# Mutating a nanobody against a bacterial GIY-YIG nuclease family protein

The target is a GIY-YIG nuclease family protein from bacteria.

Target sequence: MFYVYIIKSEVSDEIYTGYTADLQKRLKDHNYGKSRHSNKFRPWKLIMYCAFENKEKAREFERYLKTGSGIAFARKHLL

Starting nanobody, numbered sequentially rather than by an antibody scheme: DVQLVESGGGLVQAGGSLRVSCAASGRTFSDYTMGWFRQAPGKEREFVAAIEAPLGRTYYADSVKGRFTISRDSAKNTVYLQMNSLKPEDTAVYYCAAGIVMGVNGKLVSFKPNYWGQGTQVTVSS

Co-folded model of the target and the binder:
């Protein structure tokens, strides 16, 4: 099972879109892991996830959400 | 490639309790969100409860909140529905379901069952 997700900083307007096979572990890594890029925006809140059986469809959806159109969609309808 | 087999249905008096079980076969059990639906005669199948695969959170229809508890035993590939304080209105065929989900803002906004069990009859007498 593959997950595409959006997280939002609770202390800023920053969002991050990601892809993972293990959503629980990935969310822990964003809030408690050693990632330098996410530390200043902690804590992160899960806004959306979508499950996919097909890895390529999940990657396509992740790519869409990282485009200008995908970001606009997410900010208008999910945030 | 996934088979779901419900068991534990039966006749129970109003106010009583019953536990139904769903045994799943195949590796896809741990990957799918598992849930229960029910169908009373002449009515559409309705959502009862789910336990989501990615985060293990539980979700309930308003009509059963506080009375029903869903749980899973991953070692046995089994999902349980503990039904307490049963009412005649709970009389239905209870179906186990497995599928994929979408969550938004802490809510399960889509549960699309890919697999269904045969159902188990639960009858609550007054």
């Amino acid at each position: 099972m593959f997950y595409v997700y959006i997280i939002k900083s609770e202390v800023s307007d920053e969002i991050y879109t990601g892809y993972t096979a293990d959503l629980q572990k990935r969310l822990k890594d964003h809030n408690y892991g050693k990632s330098r890029h996410s530390n200043k925006f902690r804590p992160w809140k899960l806004i959306m996830y979508c499950a996919f059986e097909n890895k390529e469809k999940a990657r396509e959806f992740e790519r869409y959400l990282k485009t200008g159109s995908g970001i606009a969609f997410a900010r208008k309808h999910l945030l | 490639d996934v088979q779901l087999v419900e068991s534990g249905g039966g006749l129970v008096q109003a106010g009583g309790s019953l536990r139904v079980s769903c045994a799943a076969s195949g590796r896809t059990f741990s990957d799918y969100t598992m849930g229960w639906f029910r169908q009373a005669p002449g009515k559409e199948r309705e959502f009862v409860a789910a336990i989501e695969a990615p985060l293990g959170r539980t979700y309930y229809a308003d009509s059963v909140k506080g009375r029903f508890t869903i749980s899973r035993d991953s070692a046995k590939n089994t999902v349980y529905l503990q039904m307490n304080s049963l009412k005649p209105e709970d009389t239905a065929v209870y179906y186990c379901a497995a599928g994929i989900v979408m969550g938004v803002n802490g809510k399960l906004v889509s549960f699309k069952p890919n697999y269904w069990g045969q159902g188990t009859q639960v009858t609550v007498s007054s």

Nothing here is measured in the lab: every structure and every outcome is a computed prediction.

## The CDR1 and CDR2 contacts and the flank of CDR3

Trial 1 puts valine in place of the binder's Pro54 and glycine in place of Asn105. In silico, affinity falls far below that of the starting design, our template. Pro54, in CDR2, sits against target Tyr3, Leu23 and Tyr49, while Asn105, in CDR3, hydrogen-bonds to the backbone of target Ile47 and Leu78. The variant cannot be placed reliably. Both mutations may loosen their loops, but their effects cannot be separated here.

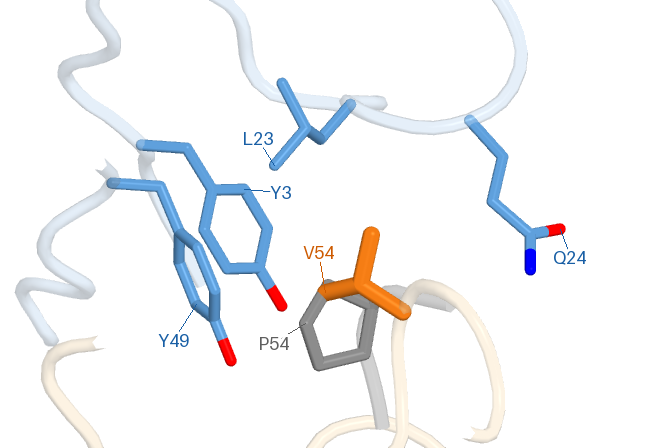
Valine in place of Pro54, with the old side chain gray, the new one orange, and target Tyr3, Leu23, Gln24 and Tyr49 blue. Here and below, any dashes link polar atoms that lie close in one sampled model; the description keeps to bonds found in a majority of the models.

Trial 2 tries glycine in place of Asp31 and alanine in place of Tyr32. Applied to this binder, the pair is predicted to be very detrimental. Both original CDR1 residues lean on target Met1, and Tyr32 also contacts and hydrogen-bonds to target Glu53. No dependable binding mode emerges, plausibly because the small replacements offer little surface and no hydroxyl for the carboxylate.

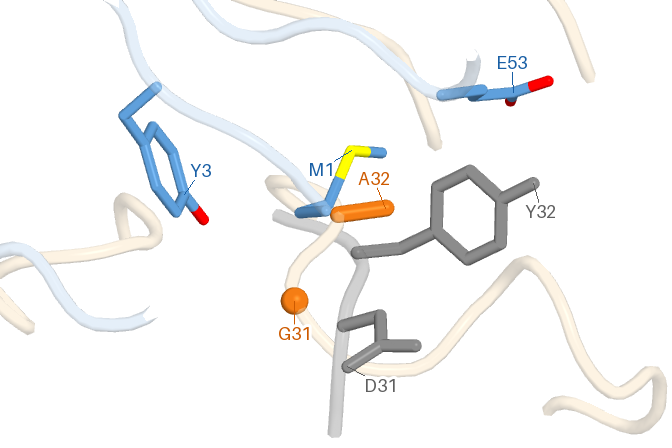
Glycine in place of Asp31 and alanine in place of Tyr32, with target Met1, Tyr3 and Glu53.

Trial 3 has glycine in place of Pro54 and threonine in place of Leu55. In this variant, the modelled interaction is greatly weakened. Leu55 normally extends the proline's patch onto a target helix, at Leu23 and Gln24. The variant's position is uncertain, but a floppier loop with less hydrocarbon would probably cover that surface poorly.

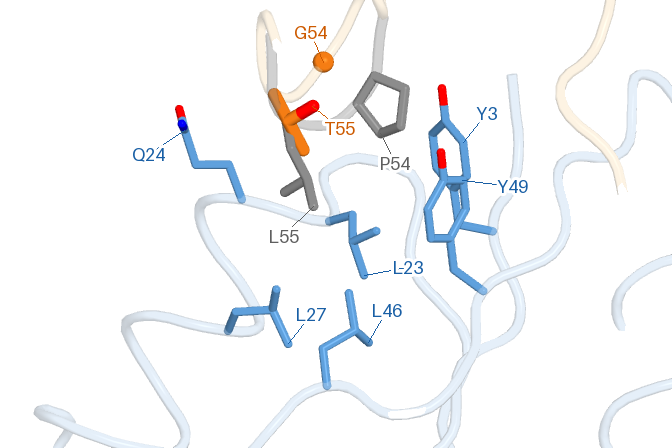
Glycine in place of Pro54 and threonine in place of Leu55, overlaid on the template's pose near target Tyr3, Leu23, Gln24 and Tyr49.

Trial 4 introduces phenylalanine in place of Leu108, and the expected effect is much weaker binding. This CDR3 leucine only grazes target Tyr49, and the variant has no convincing placement, so the contacts do not explain the size of the loss.

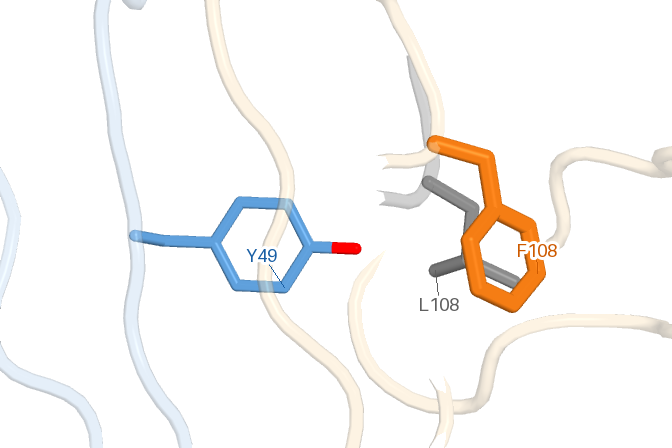
Phenylalanine in place of Leu108, with target Tyr49.

Trial 5 combines glutamine in place of Leu55 with serine in place of Leu108. Owing to these mutations, the predicted complex weakens sharply. The leucines lie by the target's helix and its Tyr49, respectively. Making both polar may cost hydrophobic burial, though the new geometry is too uncertain to tell.

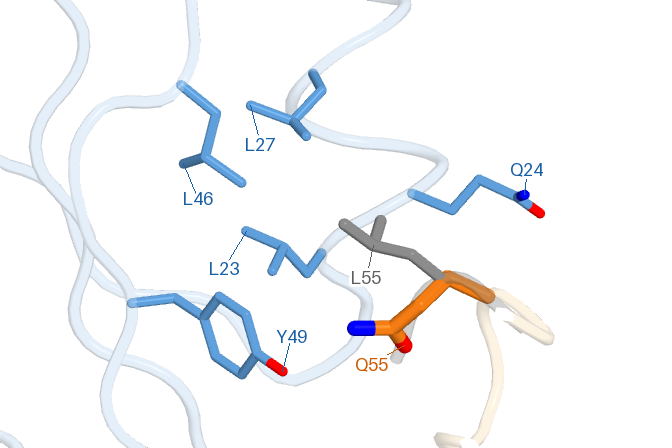
Glutamine in place of Leu55, overlaid on the template's pose near target Leu23, Gln24 and Leu27.

Trial 6 tests leucine in place of Pro54 alone. For computed binding, this is strongly detrimental. Leucine is hydrophobic enough for target Tyr3, Leu23 and Tyr49, yet the binder no longer docks convincingly. That suggests the compact proline ring, or its restraint on the backbone, matters.

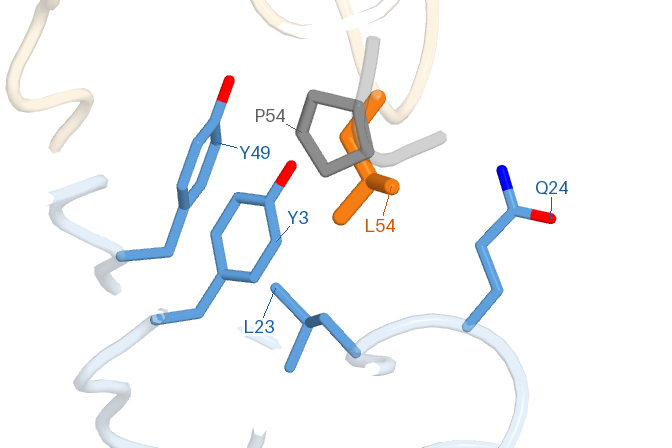
Leucine in place of Pro54, with target Tyr3, Leu23, Gln24 and Tyr49.

## The CDR3 strand pairing and its neighbours

Trial 7 puts valine in place of Gly103. In silico, affinity improves over the template. CDR3 runs alongside a target strand, with binder residues 101, 103 and 105 making backbone hydrogen bonds to target Ala51, Tyr49 and Ile47. Valine keeps the middle bond and adds side-chain contact with Tyr49, although binder Ile100 loses touch with target Glu53. The added packing and valine's preference for strand geometry probably both help. This variant becomes the template.

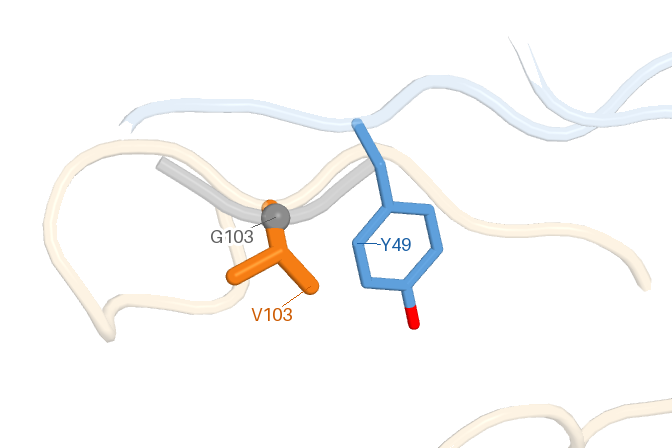
Valine in place of Gly103, with target Tyr49.

Trial 8 uses asparagine in place of Glu52. In this binder, the mutation is predicted to harm binding badly. The CDR2 glutamate touches target Tyr49 and hydrogen-bonds to it, whereas the variant finds no trustworthy orientation. A shorter, neutral amide may be a poorer partner for the tyrosine hydroxyl.

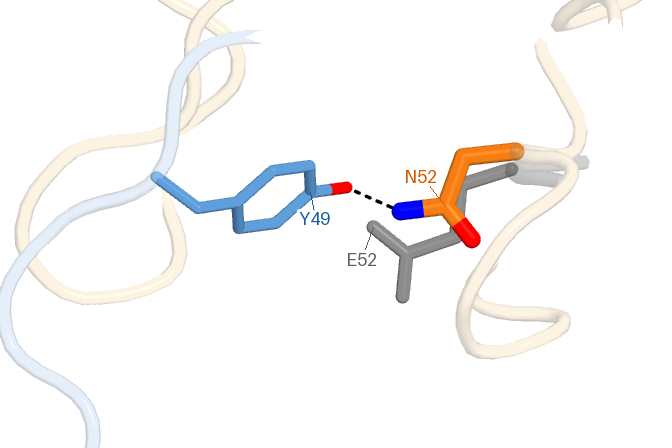
Asparagine in place of Glu52, with target Tyr49.

Trial 9 has histidine in place of Met102, and the variant's computed interaction is much weaker. Methionine lies across target Met48 and Cys50. Histidine keeps Cys50 and gains contact and a hydrogen bond with the backbone of target Ala51, but gives up Met48. Hydrogen bonds also disappear from binder Val101, Asn105 and Asn114 to target Ala51, Leu78 and Glu53, respectively. A rigid polar ring seems to unsettle the loop where a flexible hydrophobic chain fits.

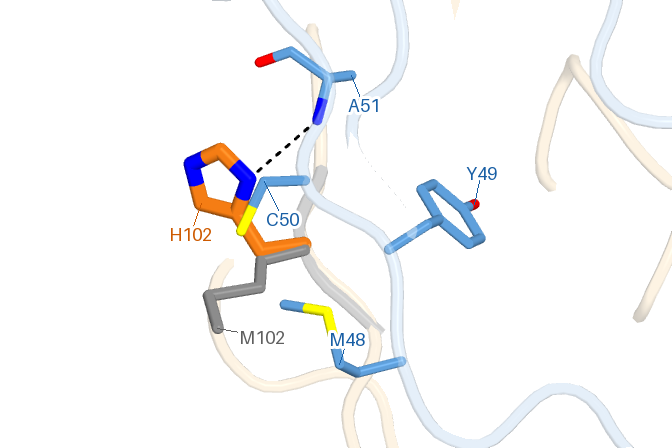
Histidine in place of Met102, with target Met48, Tyr49, Cys50 and Ala51.

Trial 10 pairs methionine in place of Tyr32 with valine in place of Pro54. The expected effect is that binding gets far weaker. Methionine lacks the hydroxyl suited to target Glu53, and valine removes the ring beside target Tyr3 and Leu23. Either could be responsible, and the modelled complex is too doubtful to decide.

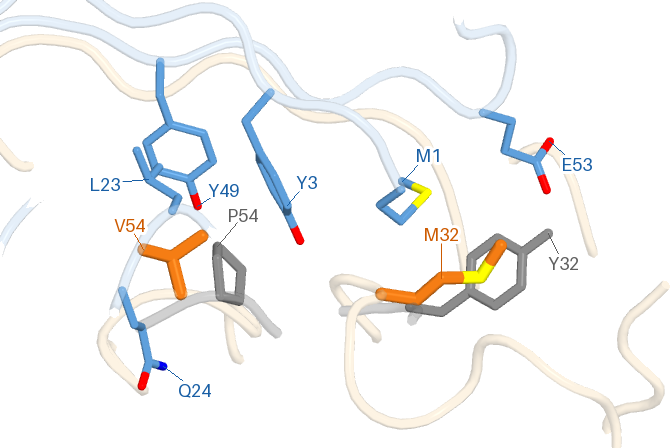
Methionine in place of Tyr32 and valine in place of Pro54, with target Met1, Tyr3, Leu23, Tyr49 and Glu53.

Trial 11 brings aspartate in place of Glu52 and leucine in place of Ile100. Owing to the pair, the predicted complex strengthens. Aspartate gives up glutamate's packing against target Tyr49 but keeps the hydrogen bond. Since the similarly sized asparagine fares poorly, the charge may matter more than the length. Leucine retains isoleucine's contacts with target Met1 and Ala51 and also reaches Glu53. Neither mutation can take sole credit, and both join Val103 in the template.

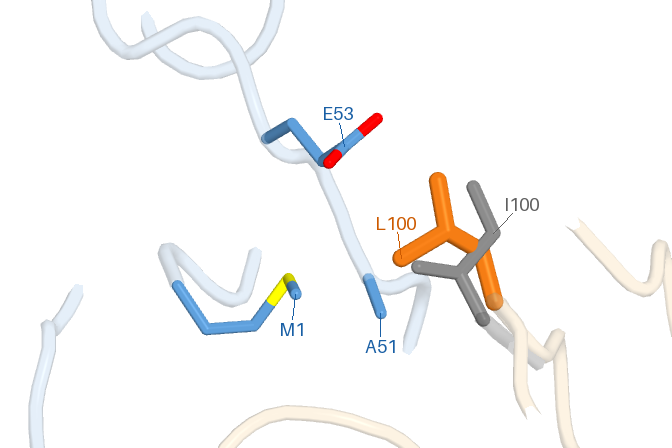
Leucine in place of Ile100, with target Met1, Ala51 and Glu53.

## The surfaces around target Tyr49

Trial 12 puts aspartate in place of both Pro54 and Asn105. For binding, this is predicted to be severely detrimental. No credible arrangement is found. One new charge would face the largely hydrophobic patch at target Leu23, and the other replaces an amide that can donate a hydrogen bond to the backbone of target Leu78, so both are plausible liabilities.

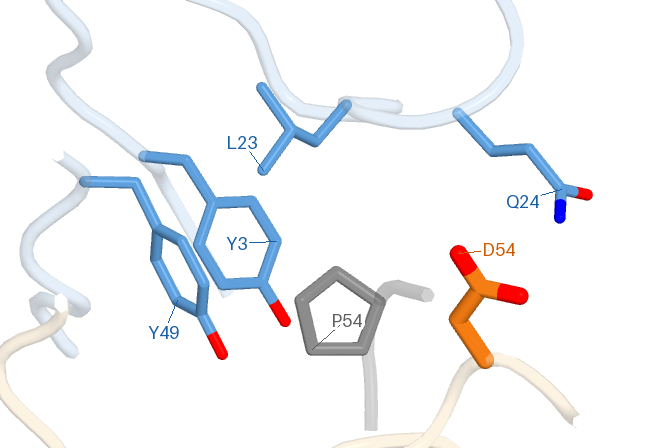
Aspartate in place of Pro54, overlaid on the template's pose near target Tyr3, Leu23, Gln24 and Tyr49.

Trial 13 tries leucine in place of Tyr32 and lysine in place of Val103. Computed affinity declines steeply relative to the template. Leucine cannot reproduce tyrosine's hydrogen bond to target Glu53, and lysine brings a charge to where valine meets target Tyr49. With the binder's placement unresolved, blame cannot be assigned.

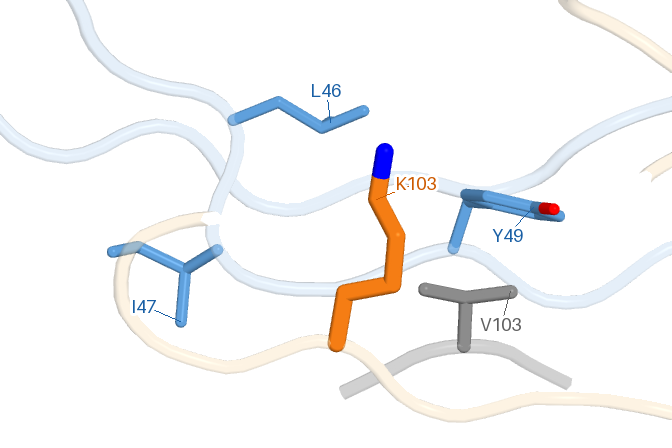
Lysine in place of Val103, with target Leu46, Ile47 and Tyr49.

Trial 14 introduces lysine in place of Pro54. Applied to this template, it is predicted to be highly unfavorable. The binder has no clear position on the target, and a long, charged chain is probably a poor match for the proline's seat among target Tyr3, Leu23 and Tyr49.

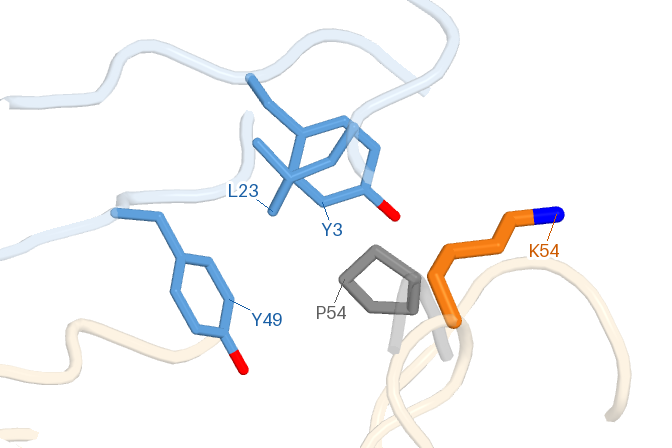
Lysine in place of Pro54, with target Tyr3, Leu23 and Tyr49.

Trial 15 has isoleucine in place of Pro54. In this variant, the modelled interaction is greatly weakened. Isoleucine touches the same target residues as proline, but neighbouring Leu55 loses its contacts with target Leu23 and Gln24. The bulkier residue apparently fits at its neighbour's expense.

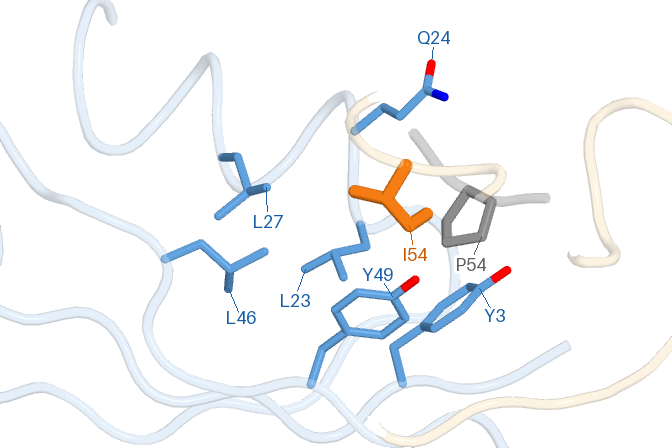
Isoleucine in place of Pro54, with target Tyr3, Leu23, Gln24, Leu27 and Tyr49.

Trial 16 tests valine in place of Pro54 by itself, and the expected result is much weaker binding. Valine keeps proline's partners and adds a hydrogen bond from its backbone to target Gln24, yet binder Leu55 again comes away from target Leu23. Valine alone is thus enough to do harm on this template. Taken together, the mutations here suggest that proline sets a loop shape that lets both residues meet the helix.

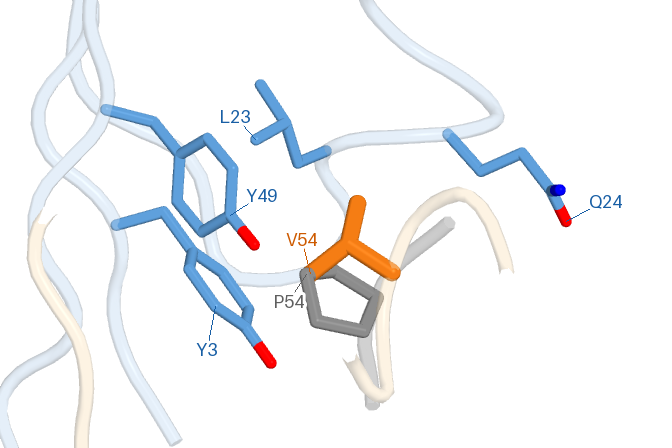
Valine in place of Pro54, with target Tyr3, Leu23, Gln24 and Tyr49.

Trial 17 puts tyrosine in place of Val103. With this mutation, the predicted complex stays about as strong as before. Tyrosine preserves the backbone bond to target Tyr49 and spreads over Leu46, Ile47 and Met48 as well, while binder Asp31 loses contact with target Met1. There appears to be room for a ring, but the wider contact brings no clear gain, and the template keeps valine.

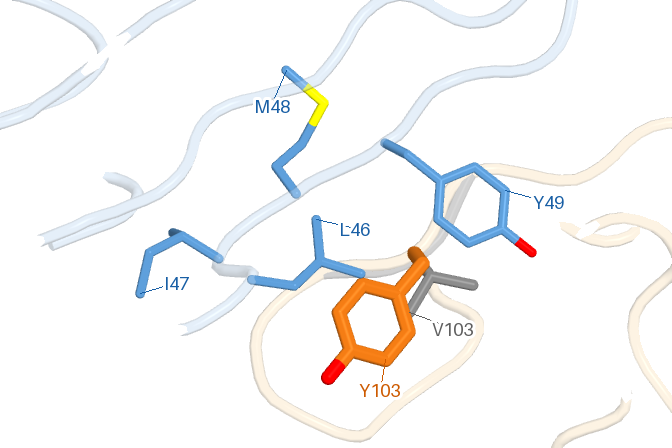
Tyrosine in place of Val103, with target Leu46, Ile47, Met48 and Tyr49.

## The interface as a whole

The best design comes from trial 11 and is predicted to bind far better than the start. It carries aspartate in place of Glu52, leucine in place of Ile100 and valine in place of Gly103.

Final sequence: DVQLVESGGGLVQAGGSLRVSCAASGRTFSDYTMGWFRQAPGKEREFVAAIDAPLGRTYYADSVKGRFTISRDSAKNTVYLQMNSLKPEDTAVYYCAAGLVMVVNGKLVSFKPNYWGQGTQVTVSS

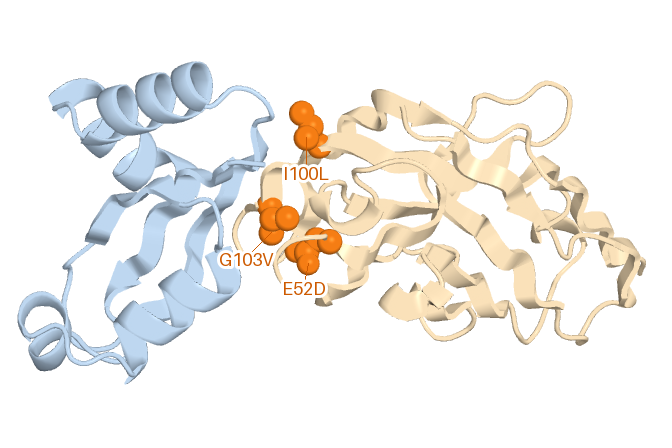
The final complex, with the target pale blue, the binder pale orange and the side chains that differ from the start as orange spheres.

The predictions favor a CDR3 that pairs its backbone with the target strand from Ile47 to Ala51 and covers it with hydrophobic side chains. On the binder, that means Leu100, Val101, a flexible Met102 and Val104, followed by Asn105 for hydrogen bonding. Position 103 does better with valine than glycine, and tolerates tyrosine.

In CDR2, they favor a carboxylate at 52 for target Tyr49, proline at 54, and Leu55 against the target helix. In CDR1, they favor keeping Asp31 and Tyr32 by target Met1 and Glu53. The evidence for binder positions 31, 32, 55, 100 and 105 comes only from paired mutations, and that for 101 and 104 only from contacts.

The changes to avoid, as modelled, are replacing Pro54, even with another hydrophobic residue, and introducing asparagine at 52, histidine at 102 or phenylalanine at 108. A new contact seems worth little if it disturbs the strand pairing or pulls CDR2 away from the helix.